# Changing a nanobody against CutA

The target was the divalent-cation tolerance protein CutA from Thermosporothrix.

Target sequence: MSEYIVVVTTVDSEDVAKAIARKLVEQHLAACVHLFPIQSVYRWEGKQEEDNEWRLEAKTRRELYPRVEKAIVESHPYSCAQVTVLPIVAGKKEYLDWIEAETR

Starting nanobody, numbered sequentially along the chain: QVQLQESGGGLVQAGGSLRLSCAASGRTFSSYNMGWFRQAPGKEREFVAAVVATAGIAYYADSVKGRFTISRDNAKNTVFLQMNSLKPEDTAVYYCAGQERGRGLGRSENYQYWGKGTQVTVSS

The predicted pose of the binder on its target:
């Protein structure tokens, strides 16, 4: 399992997405958070829904995942927010070292 | 099941301050996102500020950023809106609202529980 990960969450407001991203970086829980708009299609309470959302991708160390998850959930307006992990299977050494240095 | 009661409204001169309170009764206050909305005569109800459940992270309409502060006290089941540097355009009925955690934090149609409102009048 990679020592470095991308933690993914989504939310339906740019302002909320920015606030979560800033919190993660300010608390050294992520070195970088990418934010971008997405269109989502999903099922909820027996219905198919379509929404515009903002996707956050937080670059961090795998060992920080429990703290990152807690920080996201505490800040998130959804009752069942996506908080999922994608492994960084390879990366440029300087970039991975930077993630390490900024998440201490 | 949740009842909301605002207080603290009144008449204030421009540049002044007011602190609104919203007391919640009923079930689990800490599990709701809480917001303040306002409605001036002849206008649609507009978002002012919201604070998410438990952590107290706050979000603001652009027109009030830097002047207003929303907060919550889960032990007292109370939401506050500190309004500083008030302007005549802040004159409105202010409503406290509660949302079971979900989408549309800044959209009034996504809030299930509403207070009756408190009048804020800012004179020039």
């Amino acid at each position: 399992m990679s020592e470095y990960i991308v933690v993914v969450t989504t939310v339906d407001s740019e302002d909320v997405a920015k606030a979560i991203a800033r919190k993660l970086v300010e608390q050294h829980l992520a070195a970088c958070v990418h934010l971008f708009p997405i269109q989502s299609v999903y099922r909820w309470e027996g219905k198919q829904e379509e929404d515009n959302e903002w996707r956050l991708e937080a670059k961090t160390r795998r060992e920080l995942y429990p703290r990152v998850e807690k920080a996201i959930v505490e800040s998130h307006p959804y009752s069942c927010a996506q908080v999922t992990v994608l492994p960084i299977v390879a990366g440029k050494k300087e970039y991975l070292d930077w993630i390490e240095a900024e998440t201490r | 099941q949740v009842q909301l009661q605002e207080s603290g409204g009144g008449l204030v001169q421009a540049g002044g301050s007011l602190r609104l309170s919203c007391a919640a009764s009923g079930r689990t206050f800490s599990s709701y996102n809480m917001g303040w909305f306002r409605q001036a005569p002849g206008k649609e109800r507009e978002f002012v500020a919201a604070v998410v459940a438990t952590a107290g992270i706050a979000y603001y309409a652009d027109s009030v950023k830097g002047r207003f502060t929303i907060s919550r006290d889960n032990a007292k089941n109370t939401v506050f809106l500190q309004m500083n540097s008030l302007k005549p355009e802040d004159t409105a009925v202010y409503y406290c609202a509660g949302q079971e955690r979900g989408r549309g934090l800044g959209r009034s149609e996504n809030y299930q529980y509403w207070g009756k409102g408190t009048q804020v009048t800012v004179s020039s």

All structures here, and every gain, loss or tie, came from computation rather than measurement.

## Q112→E

The first variant, Q112→E in the binder's CDR3, ranked about the same as the start. Neither side chain made steady contact with the target, so the added charge had no obvious partner. The starting nanobody remained the working design.

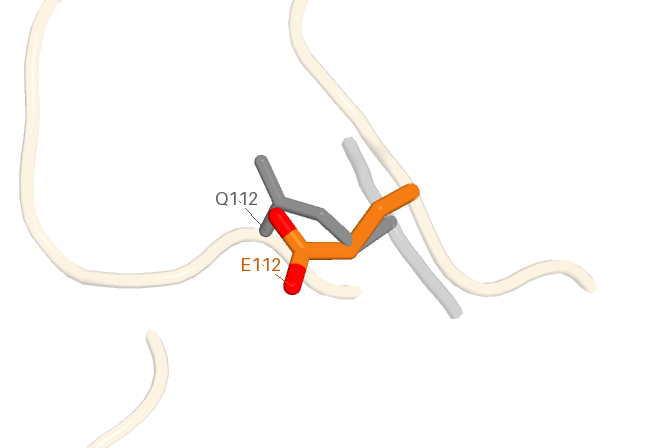
Q112→E, with no target residue near enough to draw; close-ups show old side chains in gray, new ones in orange and target residues in blue. Only one of the repeated predictions is pictured each time, with dashes for its possible hydrogen bonds; the text follows the consensus of the predictions, so the two can differ.

## I57→V

Shortening a CDR2 side chain with I57→V was predicted to improve binding. Both residues rested against the target's helical S75. Valine kept that contact with one carbon fewer, though the contacts did not reveal why this helped. V57 entered the working design.

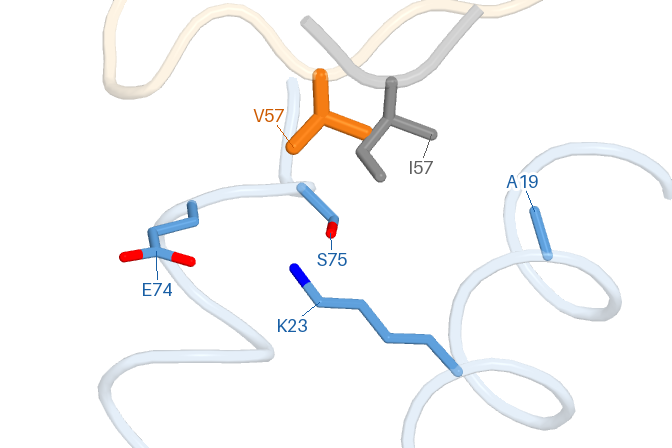
I57→V beside target A19, K23, E74 and S75.

## V52→Y and R103→N

With V52→Y and R103→N, the variant ranked far worse and could not be placed reliably on the target. The binder's V52 had sat against target S75 and P77. Its R103 had formed salt bridges with target D51 and E53 and hydrogen bonds with Y42 and Y78. Asparagine lacks arginine's reach and charge, and tyrosine may have crowded position 52. Either could have been responsible, and neither was kept.

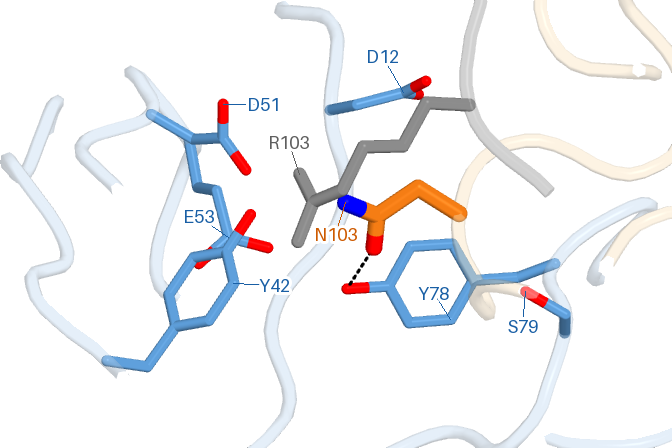
R103→N with target D12, Y42, D51, E53, Y78 and S79.

## N33→W and R103→M

Pairing N33→W with R103→M was expected to reduce affinity sharply, and again no convincing complex emerged. In CDR1, N33 had hydrogen-bonded to the backbone of target P77, a bond the bulky tryptophan might not reproduce. Methionine offered length at 103 but no charge for the target's carboxylates. Both changes were dropped.

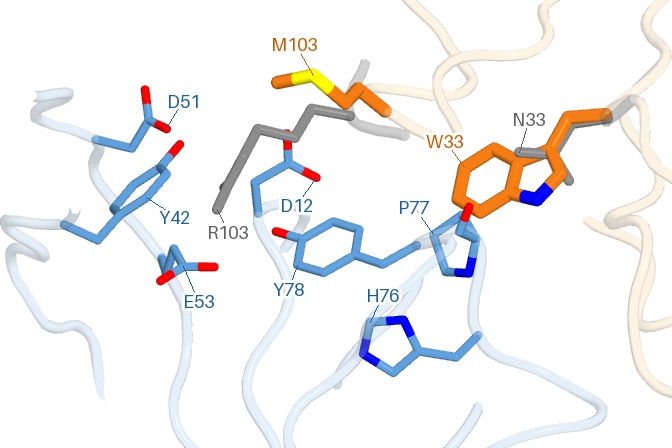
R103→M and N33→W laid onto the earlier pose, near target D12, Y42, D51, E53, H76, P77 and Y78.

## Q112→E with V57 in place

Made on the V57 design, Q112→E ranked better and was carried forward. E112 still had no steady target contact. The binder's R101, however, left the backbone of target H76 and Y78, gaining a hydrogen bond to Y42, packing against W44 and a salt bridge with E49. Any benefit was presumably indirect, and the earlier tie suggested that it depended on context.

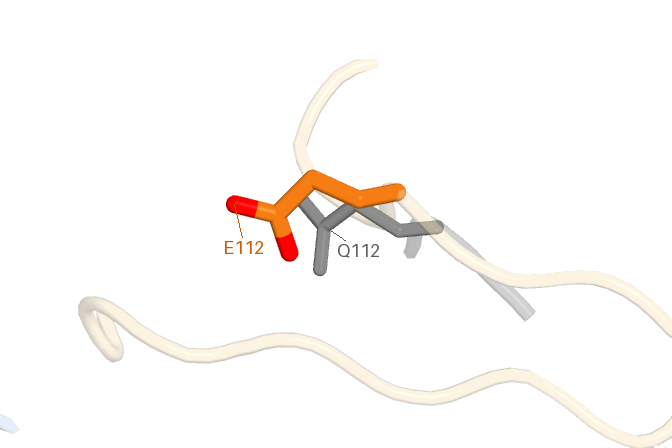
Q112→E, with no target residue close enough to be shown.

## R101→K and G106→A

The CDR3 changes R101→K and G106→A were predicted to impair binding severely, leaving no dependable pose. Lysine kept the charge but lacked the flat, branched group with which R101 had probably engaged target Y42, W44 and E49 together. G106 had made no steady contact. Their effects could not be separated, and the working design stood.

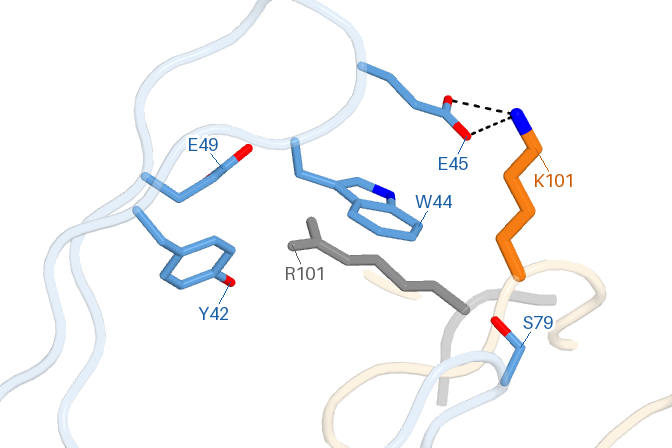
R101→K among target Y42, W44, E45, E49 and S79.

## Y59→L

The modelled interaction got weaker with Y59→L in CDR2. Tyrosine had lain against target V16 and A19 and hydrogen-bonded to the backbone of S75, whereas leucine touched only D15. A new salt bridge from the binder's K65 to target D15 apparently did not make up the difference, so tyrosine stayed.

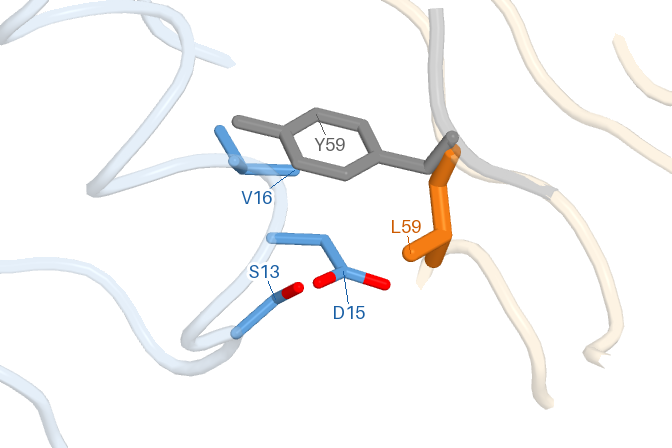
Y59→L near target S13, D15 and V16, with the old binder laid onto the new pose.

## V57→I, Y59→S and Q99→D

Together, V57→I, Y59→S and Q99→D ranked better, and all three joined the working design. The binder shifted on the target. Its restored I57 took over tyrosine's contacts with target V16 and A19, while the small S59 hydrogen-bonded to target S13. In the framework, K65 and the backbone of Y60 picked up target D15, although R101 lost target Y42 and W44. Position 99 had no steady contact before or after. Positions 57 and 59 seemed to share the work differently, but no single change could be credited.

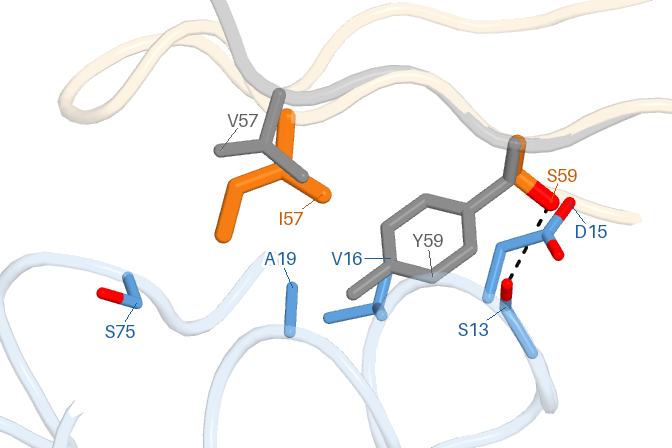
V57→I and Y59→S with target S13, D15, V16, A19 and S75, the old binder laid onto the new pose.

## G104→V

G104→V in CDR3 was expected to reduce affinity. Glycine had only grazed target D12 and Y78, while valine pressed against both and against D51, and the binder's R103 lost a salt bridge to target E45. A nonpolar branch between two carboxylates may have cost more than the packing returned. Glycine was retained.

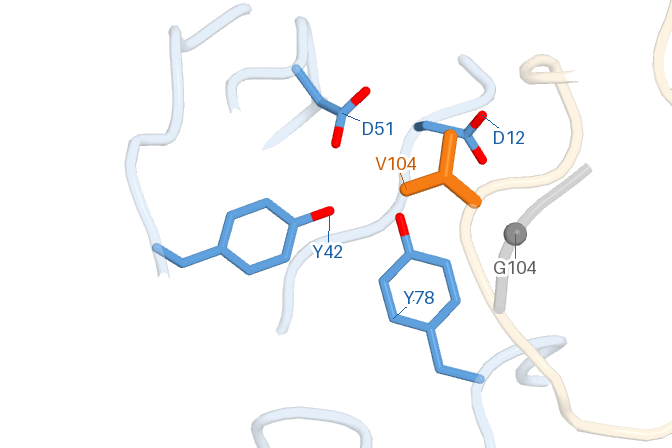
G104→V beside target D12, Y42, D51 and Y78.

## I57→F, G106→Y and R107→Y

Introducing three aromatics, I57→F, G106→Y and R107→Y, made the modelled interaction much weaker. F57 reached target I20 as well as isoleucine's partners, and Y106 added packing against target D12 and S13. But Y107 merely brushed the target, where arginine had formed salt bridges with E49 and D51. That loss was a plausible cause, though untested alone, and the variant was set aside.

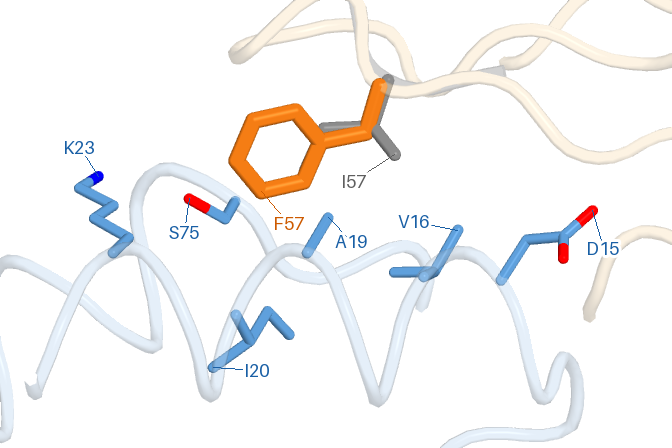
I57→F with target D15, V16, A19, I20, K23 and S75.

## T54→N and G106→A

The combination of T54→N and G106→A was predicted to improve binding and became the working design. N54 gave up threonine's contact with target E74, while A106 kept glycine's backbone hydrogen bond to target D12. The binder's R103 traded target E45 for E49, and R107 gained a hydrogen bond to the backbone of target E50. Alanine may have steadied the loop, although its share of the gain was unknown. Its presence here also cast suspicion on lysine in the earlier R101→K pair.

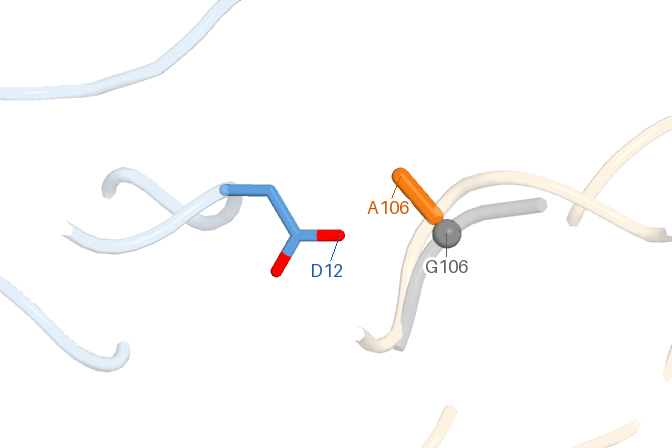
G106→A next to target D12.

## G102→S, G104→A and L105→M

A variant carrying G102→S, G104→A and L105→M ranked far worse and was discarded. G102 had made a backbone-to-backbone hydrogen bond with target S79, which serine lost. A104 leaned on target D12, M105 preserved leucine's contacts, and the binder's R103 swapped target E49 for E53. Replacing two glycines may have distorted the loop.

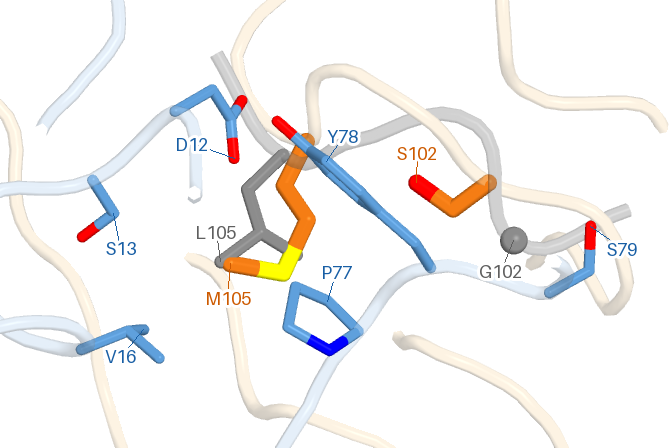
L105→M and G102→S near target D12, S13, V16, P77, Y78 and S79.

## L105→P

On its own, L105→P was expected to reduce affinity greatly. Leucine had rested on target P77 and hydrogen-bonded through its backbone to D12. Proline, which has no backbone NH to donate, lost both contacts and lay against target Y42 and Y78 instead. The binder shifted, and its S59, R103 and R107 each lost a polar contact. Leucine stayed.

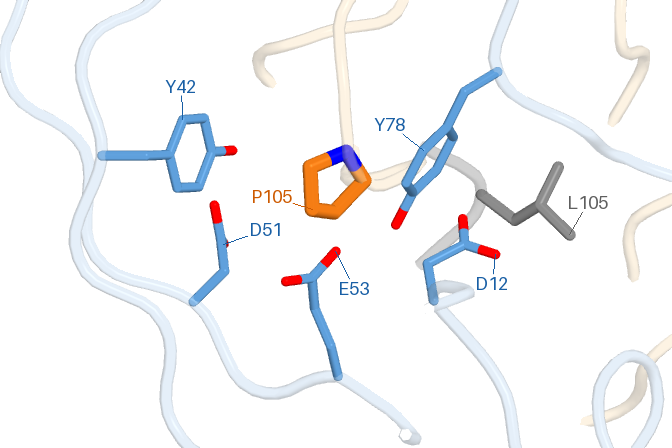
L105→P with target D12, Y42, D51, E53 and Y78, the old binder laid onto the new pose.

## G102→D

The modelled interaction became far weaker with G102→D. Aspartate kept the backbone bond to target S79 and added a hydrogen bond to W44, but it brought a negative charge close to target E45. The binder's R101 and R103 lost their salt bridges to target E45 and E49, respectively. Repulsion probably contributed, along with the loss of glycine's flexibility, and the change was not adopted.

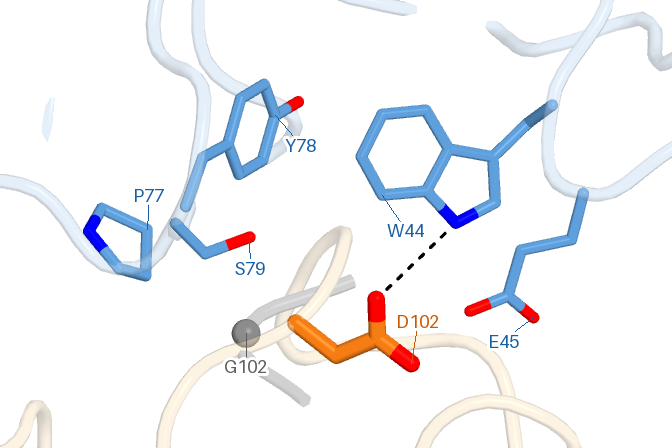
G102→D among target W44, E45, P77, Y78 and S79.

## S59→Y

Restoring the original tyrosine with S59→Y ranked far worse and yielded no trustworthy pose. Serine had hydrogen-bonded to target S13. Tyrosine had suited the earlier arrangement, but with the binder shifted and its I57 covering target V16 and A19, the ring may no longer have had room. Serine remained.

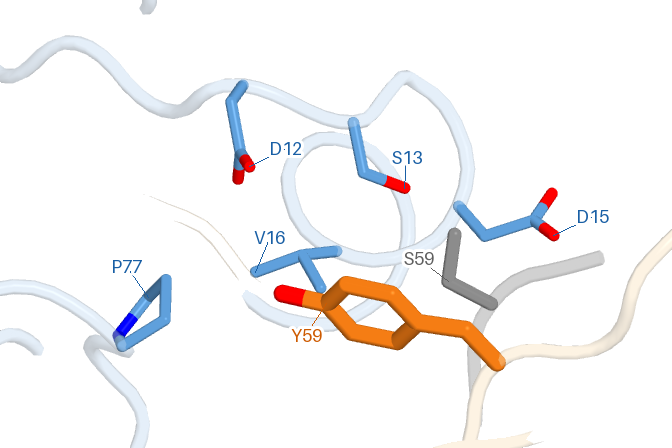
S59→Y near target D12, S13, D15, V16 and P77.

## S59→Y and G102→S

Combining S59→Y with G102→S was predicted to impair binding heavily, and the binder's placement was again uncertain. The replaced residues had hydrogen-bonded to target S13 and S79. Since tyrosine alone had done similar damage, this said little about serine at 102. Neither change was kept.

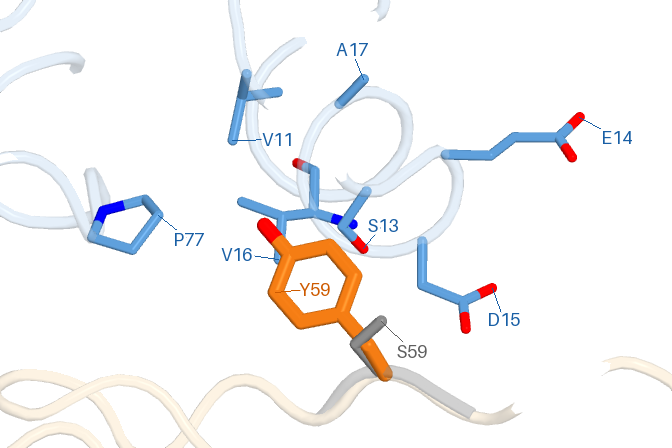
S59→Y laid onto the earlier pose, beside target V11, S13, E14, D15, V16, A17 and P77.

## R101→K and L105→E

R101→K with L105→E left the modelled interaction much weaker. Lysine preserved arginine's salt bridge to target E45 and backbone bond to S79. E105 gained a hydrogen bond to target S13, but lost the packing on P77 and placed its charge near D12. The binder's R107 also let go of target E49. Glutamate looked the likelier cause, though it was not isolated, and the working design was unchanged.

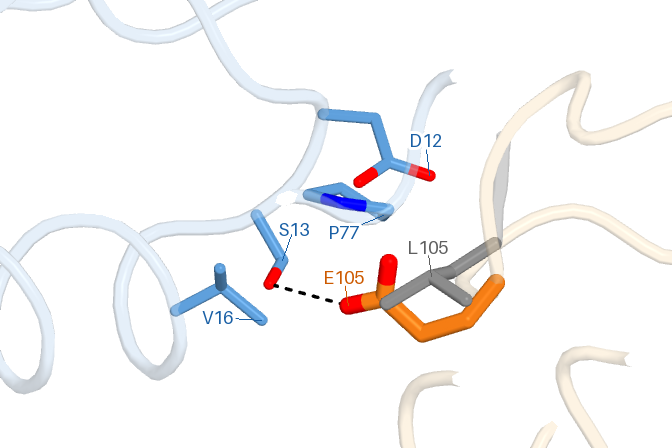
L105→E with target D12, S13, V16 and P77.

## S59→G, R103→S and G104→V

With S59→G, R103→S and G104→V, the variant ranked far worse and had no reliable docking position. Glycine removed the hydroxyl that had bonded to target S13. Serine could hardly replace R103's packing on target W44 and salt bridge with E49, and V104 had already fared worse alone. None was carried forward.

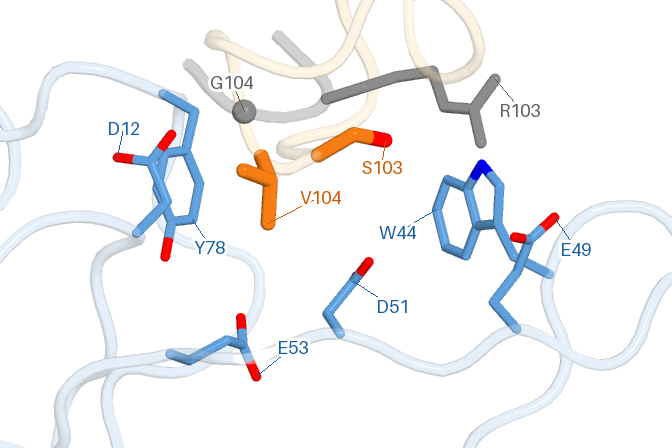
G104→V and R103→S near target D12, W44, E49, D51, E53 and Y78.

## G102→L, G104→I and R107→H

The changes G102→L, G104→I and R107→H were expected to reduce affinity steeply, and no credible complex was found. Bulky residues replaced the glycines beside target S79 and D12. Histidine, shorter than arginine and mostly neutral, was unlikely to keep the salt bridges to target E49 and D51. Any of these could have mattered, and all were dropped.

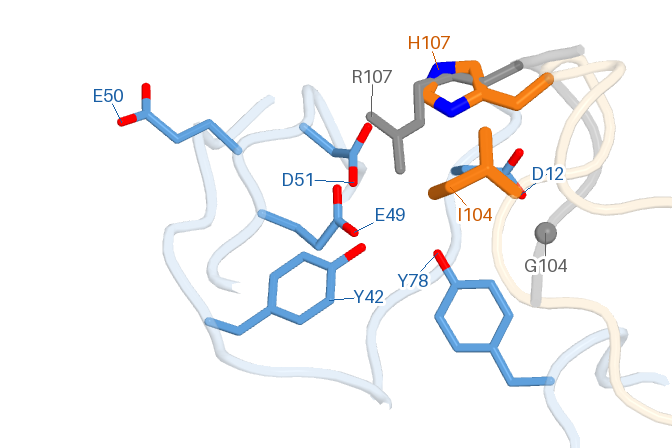
R107→H and G104→I with target D12, Y42, E49, E50, D51 and Y78.

## What CutA wants from a binder

The best design carried T54→N, Y59→S, Q99→D, G106→A and Q112→E, with position 57 back at isoleucine. It ranked far better than the start, and its predicted interface was a confident one.

Final sequence: QVQLQESGGGLVQAGGSLRLSCAASGRTFSSYNMGWFRQAPGKEREFVAAVVANAGIASYADSVKGRFTISRDNAKNTVFLQMNSLKPEDTAVYYCAGDERGRGLARSENYEYWGKGTQVTVSS

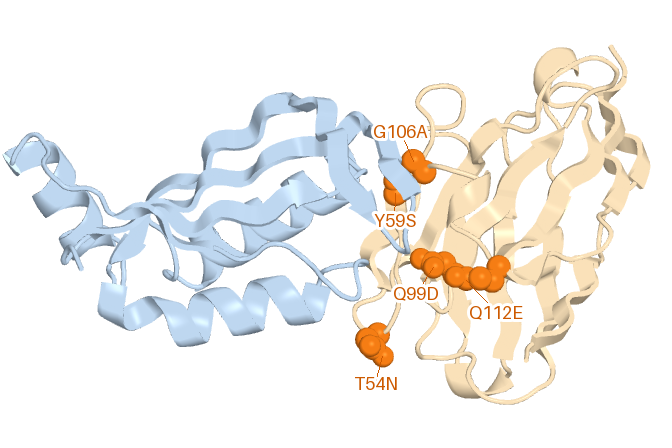
The final complex, with the target pale blue, the binder pale orange and side chains that differ from the start as orange spheres.

The predictions favored a positively charged CDR3, with arginines at 101, 103 and 107 facing the target's E45, E49 and D51, although none was replaced alone. They also favored glycine at 102 and 104, leucine at 105 against target P77, and a small residue at 106. This loop bound partly through its backbone, which hydrogen-bonded to target S79 and D12.

Elsewhere, the favored binder met target P77 with N33 and V52, covered target V16 and A19 with an aliphatic residue at 57, and reached target S13 with a small polar residue at 59. Its framework Y60 and K65 held target D15.

The predictions argued against acidic side chains beside the target's carboxylates, bulk at the CDR3 glycines, proline at 105, and tyrosine at 59 once the pose had shifted. Extra packing repeatedly came with a worse ranking when salt bridges were lost along the way.